The target is recombination protein RecR, from an unclassified Candidatus Omnitrophota bacterium.

Target sequence: MPGIGRKSAERIAFYILEMPSADVLKLSSSIQRVKKELFHCRICNNLSDSELCSICRKPSRKRTTICVVENPRDIEAIEKSGVYEGLYYVLWGAISPLQGIAPEDLKIGKLISYLRSGKIKEIIIATNFTPEGESTAFFLRKKIADLKLNIKLTRLSQGIPTGSSLEYLDEATIGRAIELRR

Starting minibinder: SNQLEQFAYALYILVNNRVGKKDPEKIKRLEEIRKEIEENPDDEDKLIKLMIELLEIFAEAKQ

Modelled complex:
């Protein structure tokens, strides 16, 4: 599963070994159903119970703008602001030398393919204002610019304190950061 | 936060949306799960147990 390392998989296996047999049968049935019903959204890469998530399938969404975030929790924070009407892309991480995440480890192929479709006019880089988030923003800016597509690249305004995660900010602060993006 | 916590929280959001407002017992348990994820972002054993429970709730909720 995405986001799960080898040690975490070993811990899951051990947990299953300790379960009563009746519970293992129930878990097995649940896993079979989940495999049929969980997807990575075709556009935004978030977890979804269909090929398009509830946001991406809404007709009211502005389909010319993508907001790139590090994780699904950031979507929740931006949605709460009430000022963003576009689509998202979830990176499921950020560049981190400490965690061994290099630029090439970011799975952005789906994003790049969608950008080449010609539908997108603007990308908002909404990675967090941390060293990892800024490194990721720099990489994305360069990678997308190298595509030579007619796409406006913007970054959230620095009205947000350095080191902050969007999920911990009030909705007005996030809304202003979106509106004042550069 | 680590990737396991991020995935657990995403799964919580998805399962919570599927359950909606139909099952008071599941609604209460899902809120407890959200708090446990938020309060234990680095406790991998707990996060794994919570994710397994979320998968079970997900499988039971869809009609």
């Amino acid at each position: 599963m995405p986001g799960i390392g080898r040690k975490s998989a070993e811990r899951i296996a051990f947990y299953i070994l300790e379960m009563p047999s009746a519970d293992v049968l129930k878990l097995s049935s649940s896993i079979q159903r989940v495999k049929k019903e969980l997807f990575h959204c075709r556009i935004c890469n978030n977890l979804s119970d269909s090929e398009l998530c509830s946001i991406c399938r809404k007709p009211s969404r502005k389909r010319t703008t993508i907001c790139v975030v590090e994780n699904p929790r950031d979507i929740e924070a931006i949605e709460k602001s009430g000022v963003y009407e576009g689509l998202y892309y979830v990176l499921w991480g950020a560049i981190s030398p400490l965690q061994g995440i290099a630029p090439e480890d970011l799975k952005i192929g789906k994003l790049i393919s969608y950008l080449r479709s010609g539908k997108i006019k603007e990308i908002i880089i909404a990675t967090n204002f941390t060293p990892e988030g800024e490194s990721t923003a720099f990489f994305l800016r360069k990678k997308i610019a190298d595509l030579k597509l007619n796409i406006k690249l913007t970054r959230l305004s620095q009205g947000i304190p350095t080191g902050s995660s969007l999920e911990y900010l009030d909705e007005a602060t996030i809304g202003r950061a979106i509106e004042l993006r550069r | 936060s680590n990737q396991l916590e991020q995935f657990a929280y995403a799964l919580y959001i998805l399962v919570n949306n599927r359950v909606g407002k139909k099952d008071p017992e599941k609604i209460k348990r899902l809120e407890e799960i959200r708090k446990e994820i938020e309060e234990n972002p680095d406790d991998e054993d707990k996060l794994i147990k919570l994710m397994i429970e979320l998968l079970e709730i997900f499988a039971e909720a869809k009609q």

All structures and outcomes here are computed predictions, not measurements.

## Round 1

The first swap is L to M at position 55, where the binder's third helix rests on target V34. Here's the deal with this variant: it is predicted to bind about as well as the starting design, which remains the template. Methionine keeps the V34 contact, so one nonpolar chain apparently substitutes for another.

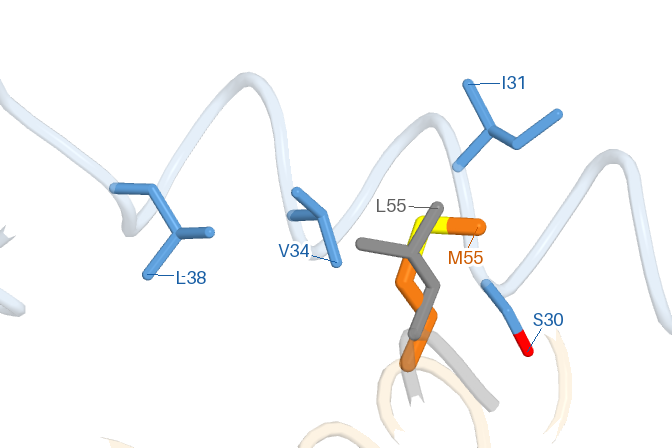
L to M at position 55 near target S30, V34 and L38, with the old side chain gray, the new orange and target residues blue. Dashes in these pictures mark polar contacts in a single prediction; a bond that most other predictions lack is treated as absent in the text.

## Round 2

D to L at position 45 replaces a salt bridge partner of target R11. With leucine in place, predicted binding is stronger, and this becomes the template. Binder L45 lies against target I12 and Y15. Covering that nonpolar patch probably repays the lost charge pair.

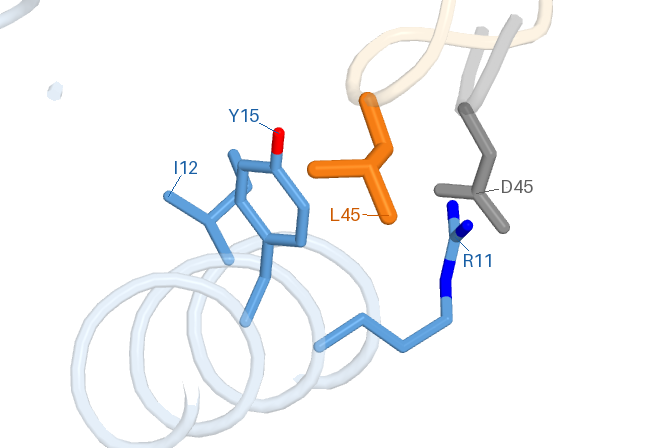
D to L at position 45, beside target R11, I12 and Y15.

## Round 3

A to Q at position 10 alters a first-helix residue nestled among target L47, P72 and W92. Quick pass on this swap: it seems to hurt predicted binding badly. Glutamine reaches target N46 but leaves W92, and binder Y9 loses its hydrogen bond to target E76. The site is probably too cramped for a long polar chain.

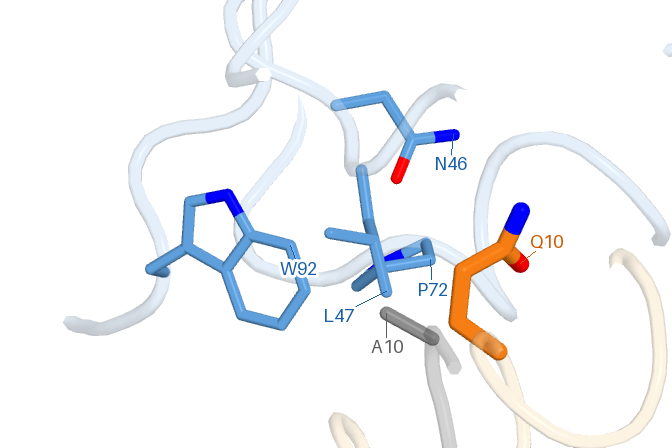
A to Q at position 10, among target N46, L47, P72 and W92.

## Round 4

Three swaps come together: K to Q at position 49, E to Y at 56 and F to Y at 58. The originals respectively touch target Y15, graze K26, and meet R33, L38 and D49. Given these swaps, the variant is expected to fall short of the template. Most contacts persist, and binder Y56 adds a hydrogen bond to the backbone of target D23, so the contacts leave the decline unexplained.

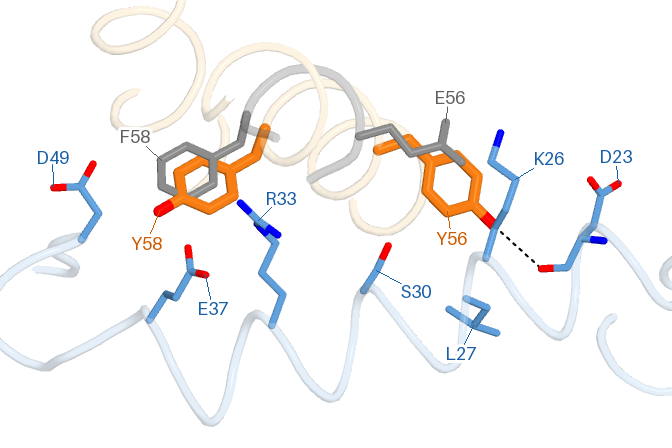
E to Y at 56 and F to Y at 58, with target D23, K26, R33 and D49.

## Round 5

The swaps are E to D at position 5, D to E at 43, E to R at 44 and L to I at 45. The first two originals form salt bridges with target R73 and R11, the third hydrogen-bonds to S8, and the fourth covers I12 and Y15. This binder grips the modelled target worse. Both bridges vanish, and isoleucine trades target I12 for R11, although arginine keeps the S8 bond. Keeping a charge evidently need not preserve its pairing.

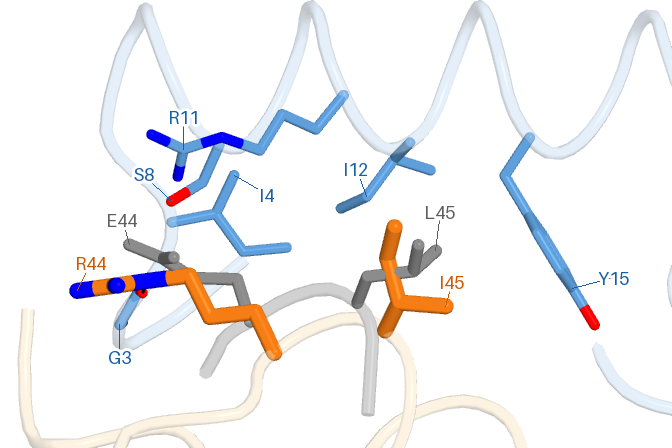
E to R at 44 and L to I at 45, near target S8, R11, I12 and Y15.

## Round 6

E to P at position 44 replaces a hydrogen bond partner of target S8. The binder may well bind just as before, the prediction suggests, and the template stays. Proline simply leans on S8, so that bond looks dispensable. Its ring probably fits because this is the start of a helix.

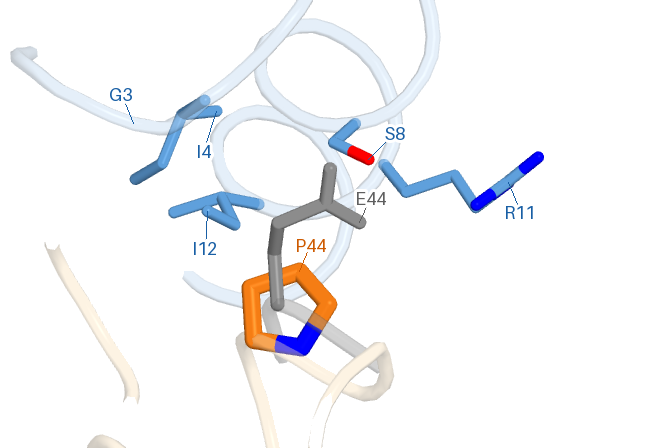
E to P at position 44, near target I4 and S8.

## Round 7

This round combines Q to L at position 6, Y to I at 9, K to G at 49 and L to Q at 55. In order, the originals contact target N71 and W92, R73 and E76, Y15, and S30 and V34. The deal here is far worse predicted binding. No reliable pose emerges, so new contacts cannot be read. Removing two hydrogen-bonding groups and putting flexible glycine in a helix could both contribute.

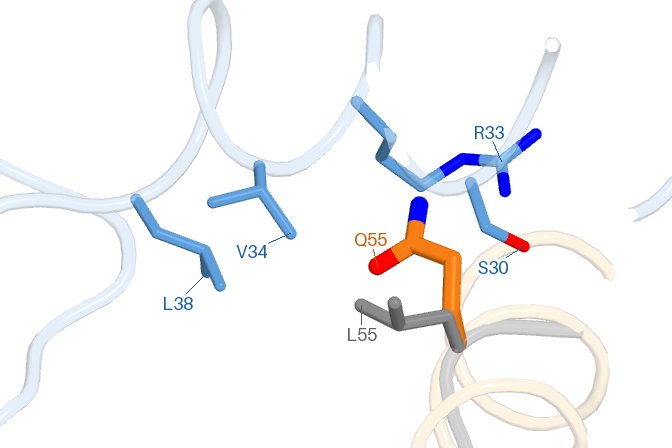
L to Q at position 55, overlaid on the template's pose, near target S30 and V34.

## Round 8

The swaps are F to Y at position 7, Y to F at 9 and F to M at 58. Binder F7 touches target L47 and W92, Y9 touches R73 and hydrogen-bonds to E76, and F58 meets R33, L38 and D49. With these in place, predicted binding is stronger, and all three enter the template.

The new hydroxyl at 7 can explain a hydrogen bond gained with target H40. Binder F9 lies across target P72, R73 and E76, while binder R34 now pairs with E76. Methionine barely reaches the target. The polar gains may help, but no swap is isolated.

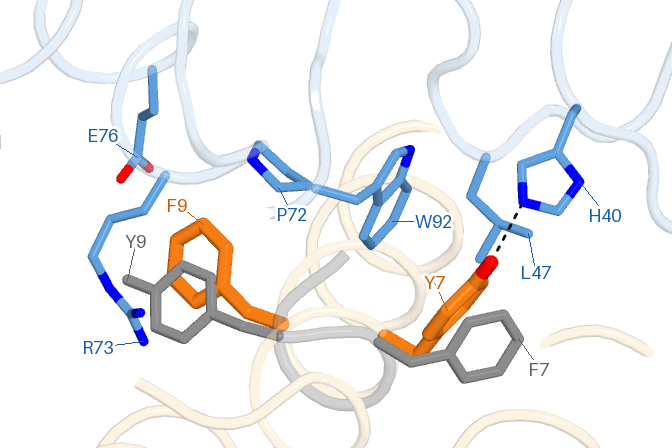
F to Y at 7 and Y to F at 9, with target H40, P72, E76 and W92.

## Round 9

L to M at position 55 returns, with leucine now touching target S30 and V34. At a quick pass, it seems neutral for predicted binding, so leucine stays. Methionine contacts target R33, V34 and L38 and adds a backbone hydrogen bond to R33. More contacts need not mean a better design.

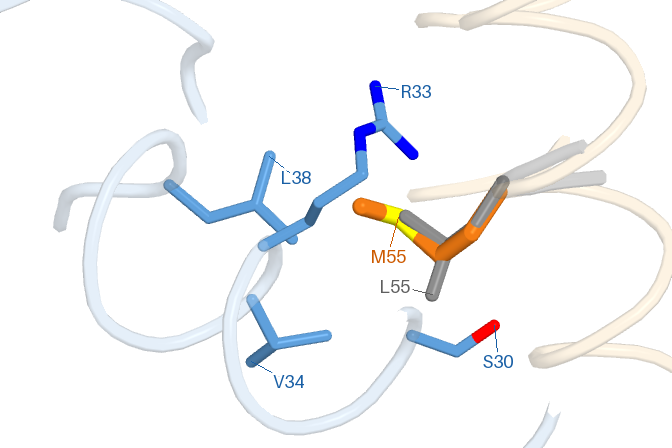
L to M at position 55, near target S30, R33, V34 and L38.

## Round 10

Here we have Q to E at position 6, K to H at 49, I to K at 52 and A to I at 59. The originals meet target N71 and W92, Y15, L27, and R33, respectively. Given these swaps, the variant is expected to fall far short of the template. Glutamate gains a salt bridge to target R73 but loses the N71 hydrogen bond, and lysine leaves L27. Placing a charge opposite that leucine is one plausible cost.

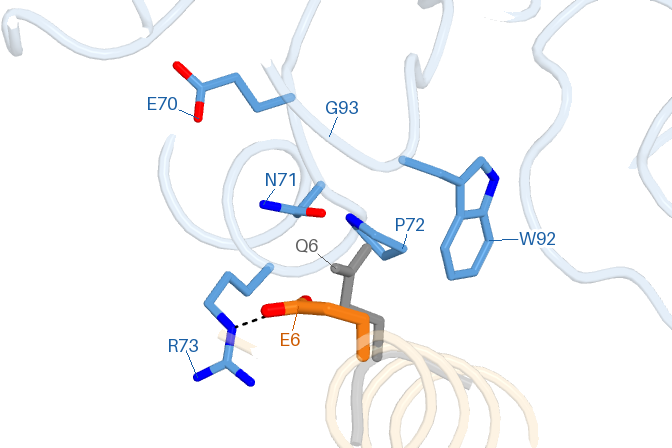
Q to E at position 6, near target N71, R73 and W92.

## Round 11

The first helix takes L to Y at position 4, E to W at 5, Y to L at 7 and I to N at 13. The originals contact target I4, R73, the H40/L47/W92 cluster, and E76, respectively. This binder is predicted to grip far worse. Binder Y4 still touches target I4, but tryptophan cannot keep the salt bridge, leucine retains only W92, and asparagine has no steady partner. These losses probably add up.

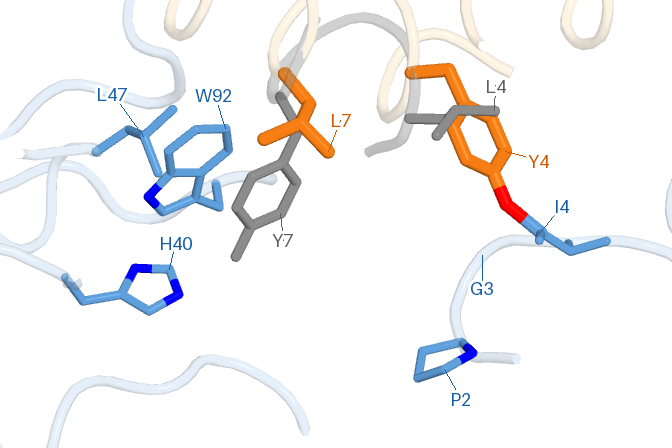
L to Y at 4 and Y to L at 7, near target I4, H40 and W92.

## Round 12

The swaps are I to K at position 13, N to E at 17, I to F at 48 and L to M at 55. Binder I13 touches target E76, N17 has no steady partner, I48 touches I12, and L55 meets S30 and V34. By prediction, the binder may well bind more avidly, and it becomes the template.

Lysine forms a salt bridge with target E76, glutamate hydrogen-bonds to S54, and phenylalanine spans nonpolar M1, I12 and L27. Methionine repeats its round 9 contacts. Since it was neutral alone, the gain probably comes from among the other three.

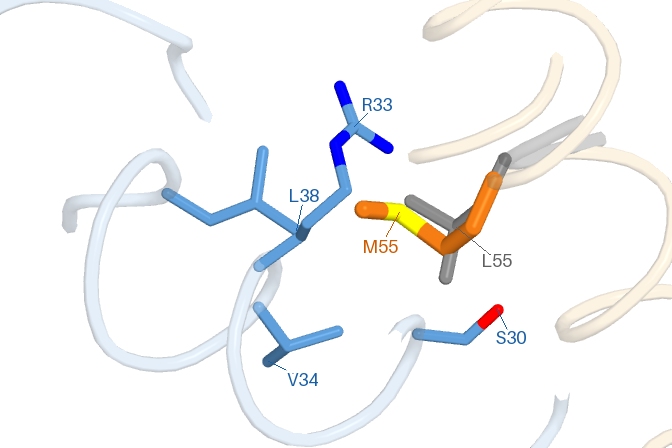
L to M at position 55, with target S30, R33, V34 and L38.

## Round 13

A to V at position 59 enlarges a residue facing target R33. Here's the deal: predicted binding is worse. Valine adds contact with target S30, but binder M55 comes away from target R33 and L38. The branched chain may nudge the helix out of position.

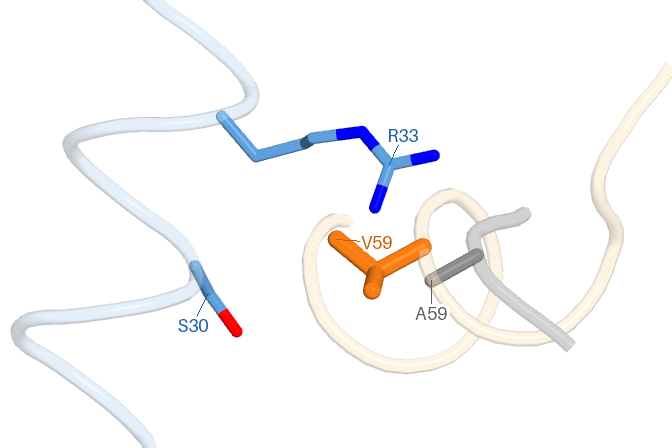
A to V at position 59, beside target S30 and R33.

## Round 14

Next come S to Q at position 1, L to Y at 4 and L to N at 14. Binder S1 has no steady partner, L4 touches target G3 and I4, and L14 rests on S48 and D49. With these in place, predicted binding is weaker than the template's. Glutamine only grazes the target, tyrosine keeps leucine's partners, and asparagine hydrogen-bonds to the target backbone at L47 and D49. Binder A10 and L11 lose nonpolar contacts, which those bonds may not repay.

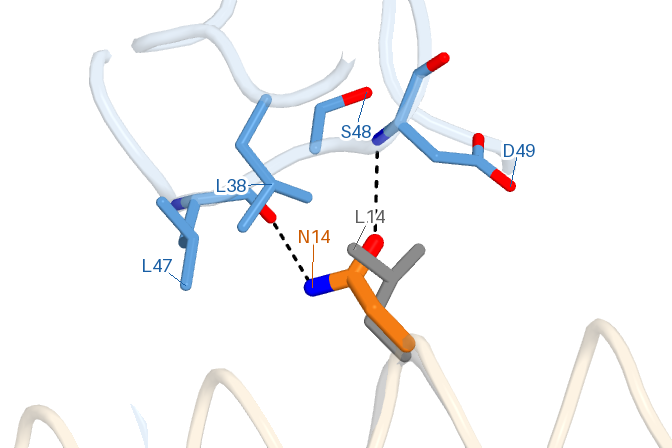
L to N at position 14, near target L47, S48 and D49.

## Round 15

The swaps are Y to L at position 7, I to Y at 37 and K to H at 62. Binder Y7 engages target H40 and W92, I37 grazes R73, and K62 pairs with E37. On a quick pass, they seem to hurt predicted binding severely. Position 37 changes little, but the H40 hydrogen bond and E37 salt bridge disappear. Leucine at 7 also featured in round 11's steep decline, which casts suspicion on it without isolating it.

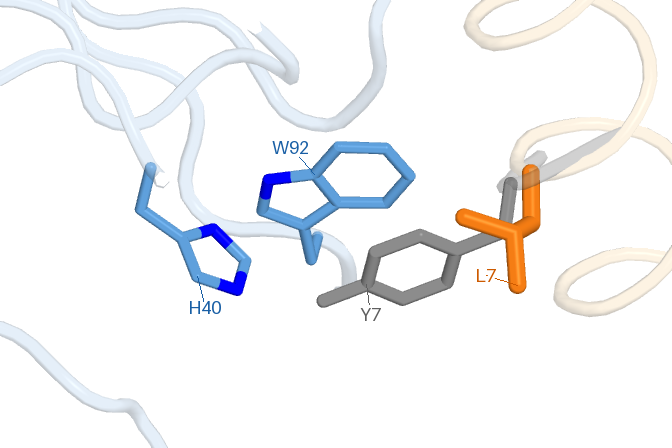
Y to L at position 7, beside target H40 and W92.

## Round 16

E to H at position 44 changes a residue touching target I4 and hydrogen-bonding to S8 and the G5 backbone. Given histidine, the variant is expected to equal the template, which stays. Only the G5 bond is lost at this position. As with proline, the negative charge appears unnecessary.

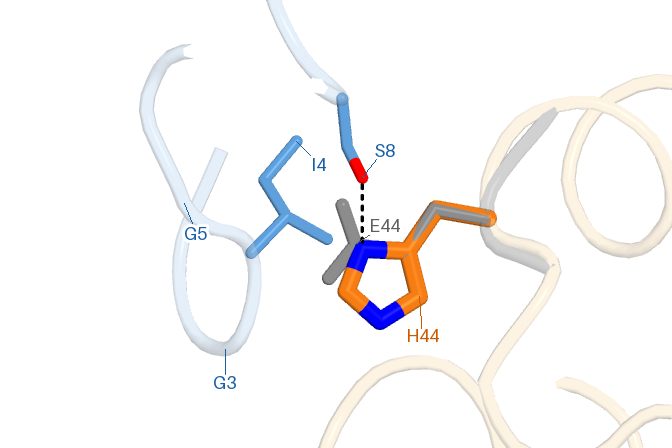
E to H at position 44, near target I4, G5 and S8.

## Round 17

This round makes A to F at position 10, R to K at 34, L to W at 45 and K to W at 49. The originals contact target L47, P72 and W92; E76; R11, I12 and Y15; and Y15, respectively. The binder grips far worse in the model. Its pose shifts: phenylalanine moves toward target L38 and D49, lysine loses the E76 salt bridge, and binder W45 keeps only target I12. Crowding at position 10 would fit round 3, though the tryptophans may contribute.

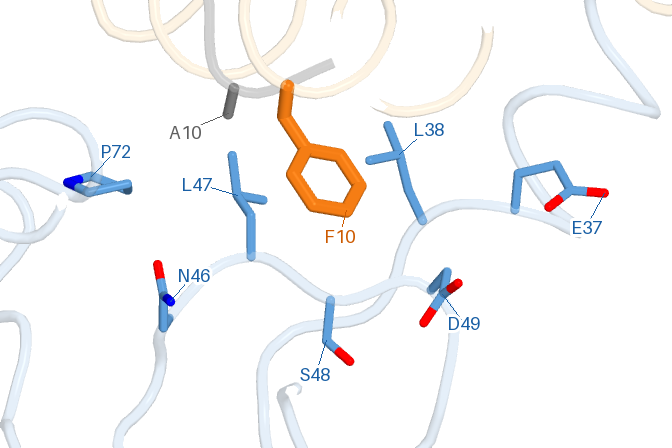
A to F at position 10, with target L38, L47, D49 and P72.

## Round 18

The swaps are K to D at position 49, I to V at 52 and M to N at 55. The originals lie against target Y15, L27, and the R33/V34/L38 patch, respectively. Predictions suggest this binder may well bind less avidly. Aspartate and asparagine hydrogen-bond to target Y15 and S30, but valine barely reaches L27 and asparagine abandons V34 and L38. Lost nonpolar packing probably outweighs the new bonds.

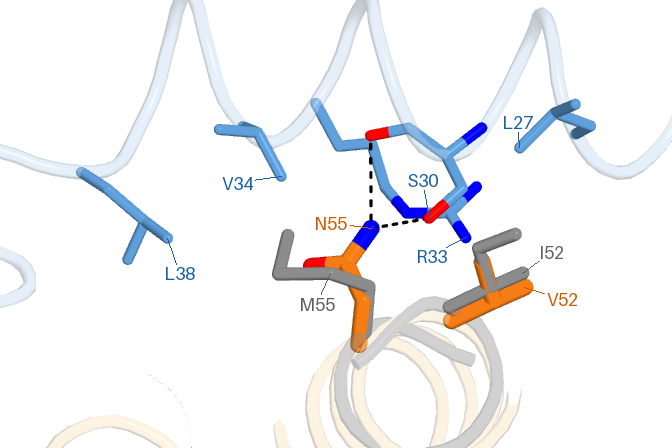
I to V at 52 and M to N at 55, near target L27, S30 and V34.

## What this target wants

The best design carries the swaps from rounds 2, 8 and 12, and is predicted to bind far better than the start.

Final sequence: SNQLEQYAFALYKLVNERVGKKDPEKIKRLEEIRKEIEENPDDELKLFKLMIELMEIMAEAKQ

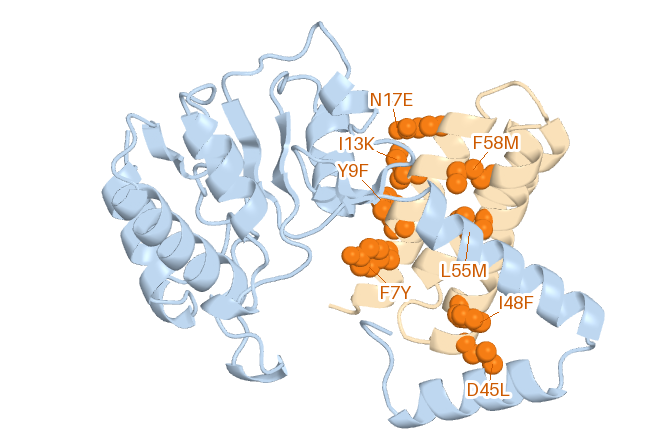
The final complex, with the target pale blue, the binder pale orange and changed side chains as orange spheres.

On the binder's first helix, the predictions favor small alanine at 10, tyrosine at 7 for target H40 and W92, and leucine at 14. Phenylalanine at 9, lysine at 13 and glutamate at 17 suit target P72, E76 and S54, respectively, though each was tested only in a group.

On the third helix, they favor nonpolar chains: leucine at 45 against target I12 and Y15, phenylalanine at 48 and isoleucine at 52 against L27, and leucine or methionine at 55 against V34. Position 44 tolerates proline or histidine.

The predictions argue against enlarging binder A10 or A59. More tentatively, they discourage replacing Y7 with leucine, breaking the salt bridges to target R73 and E37, or trading nonpolar packing for new hydrogen bonds.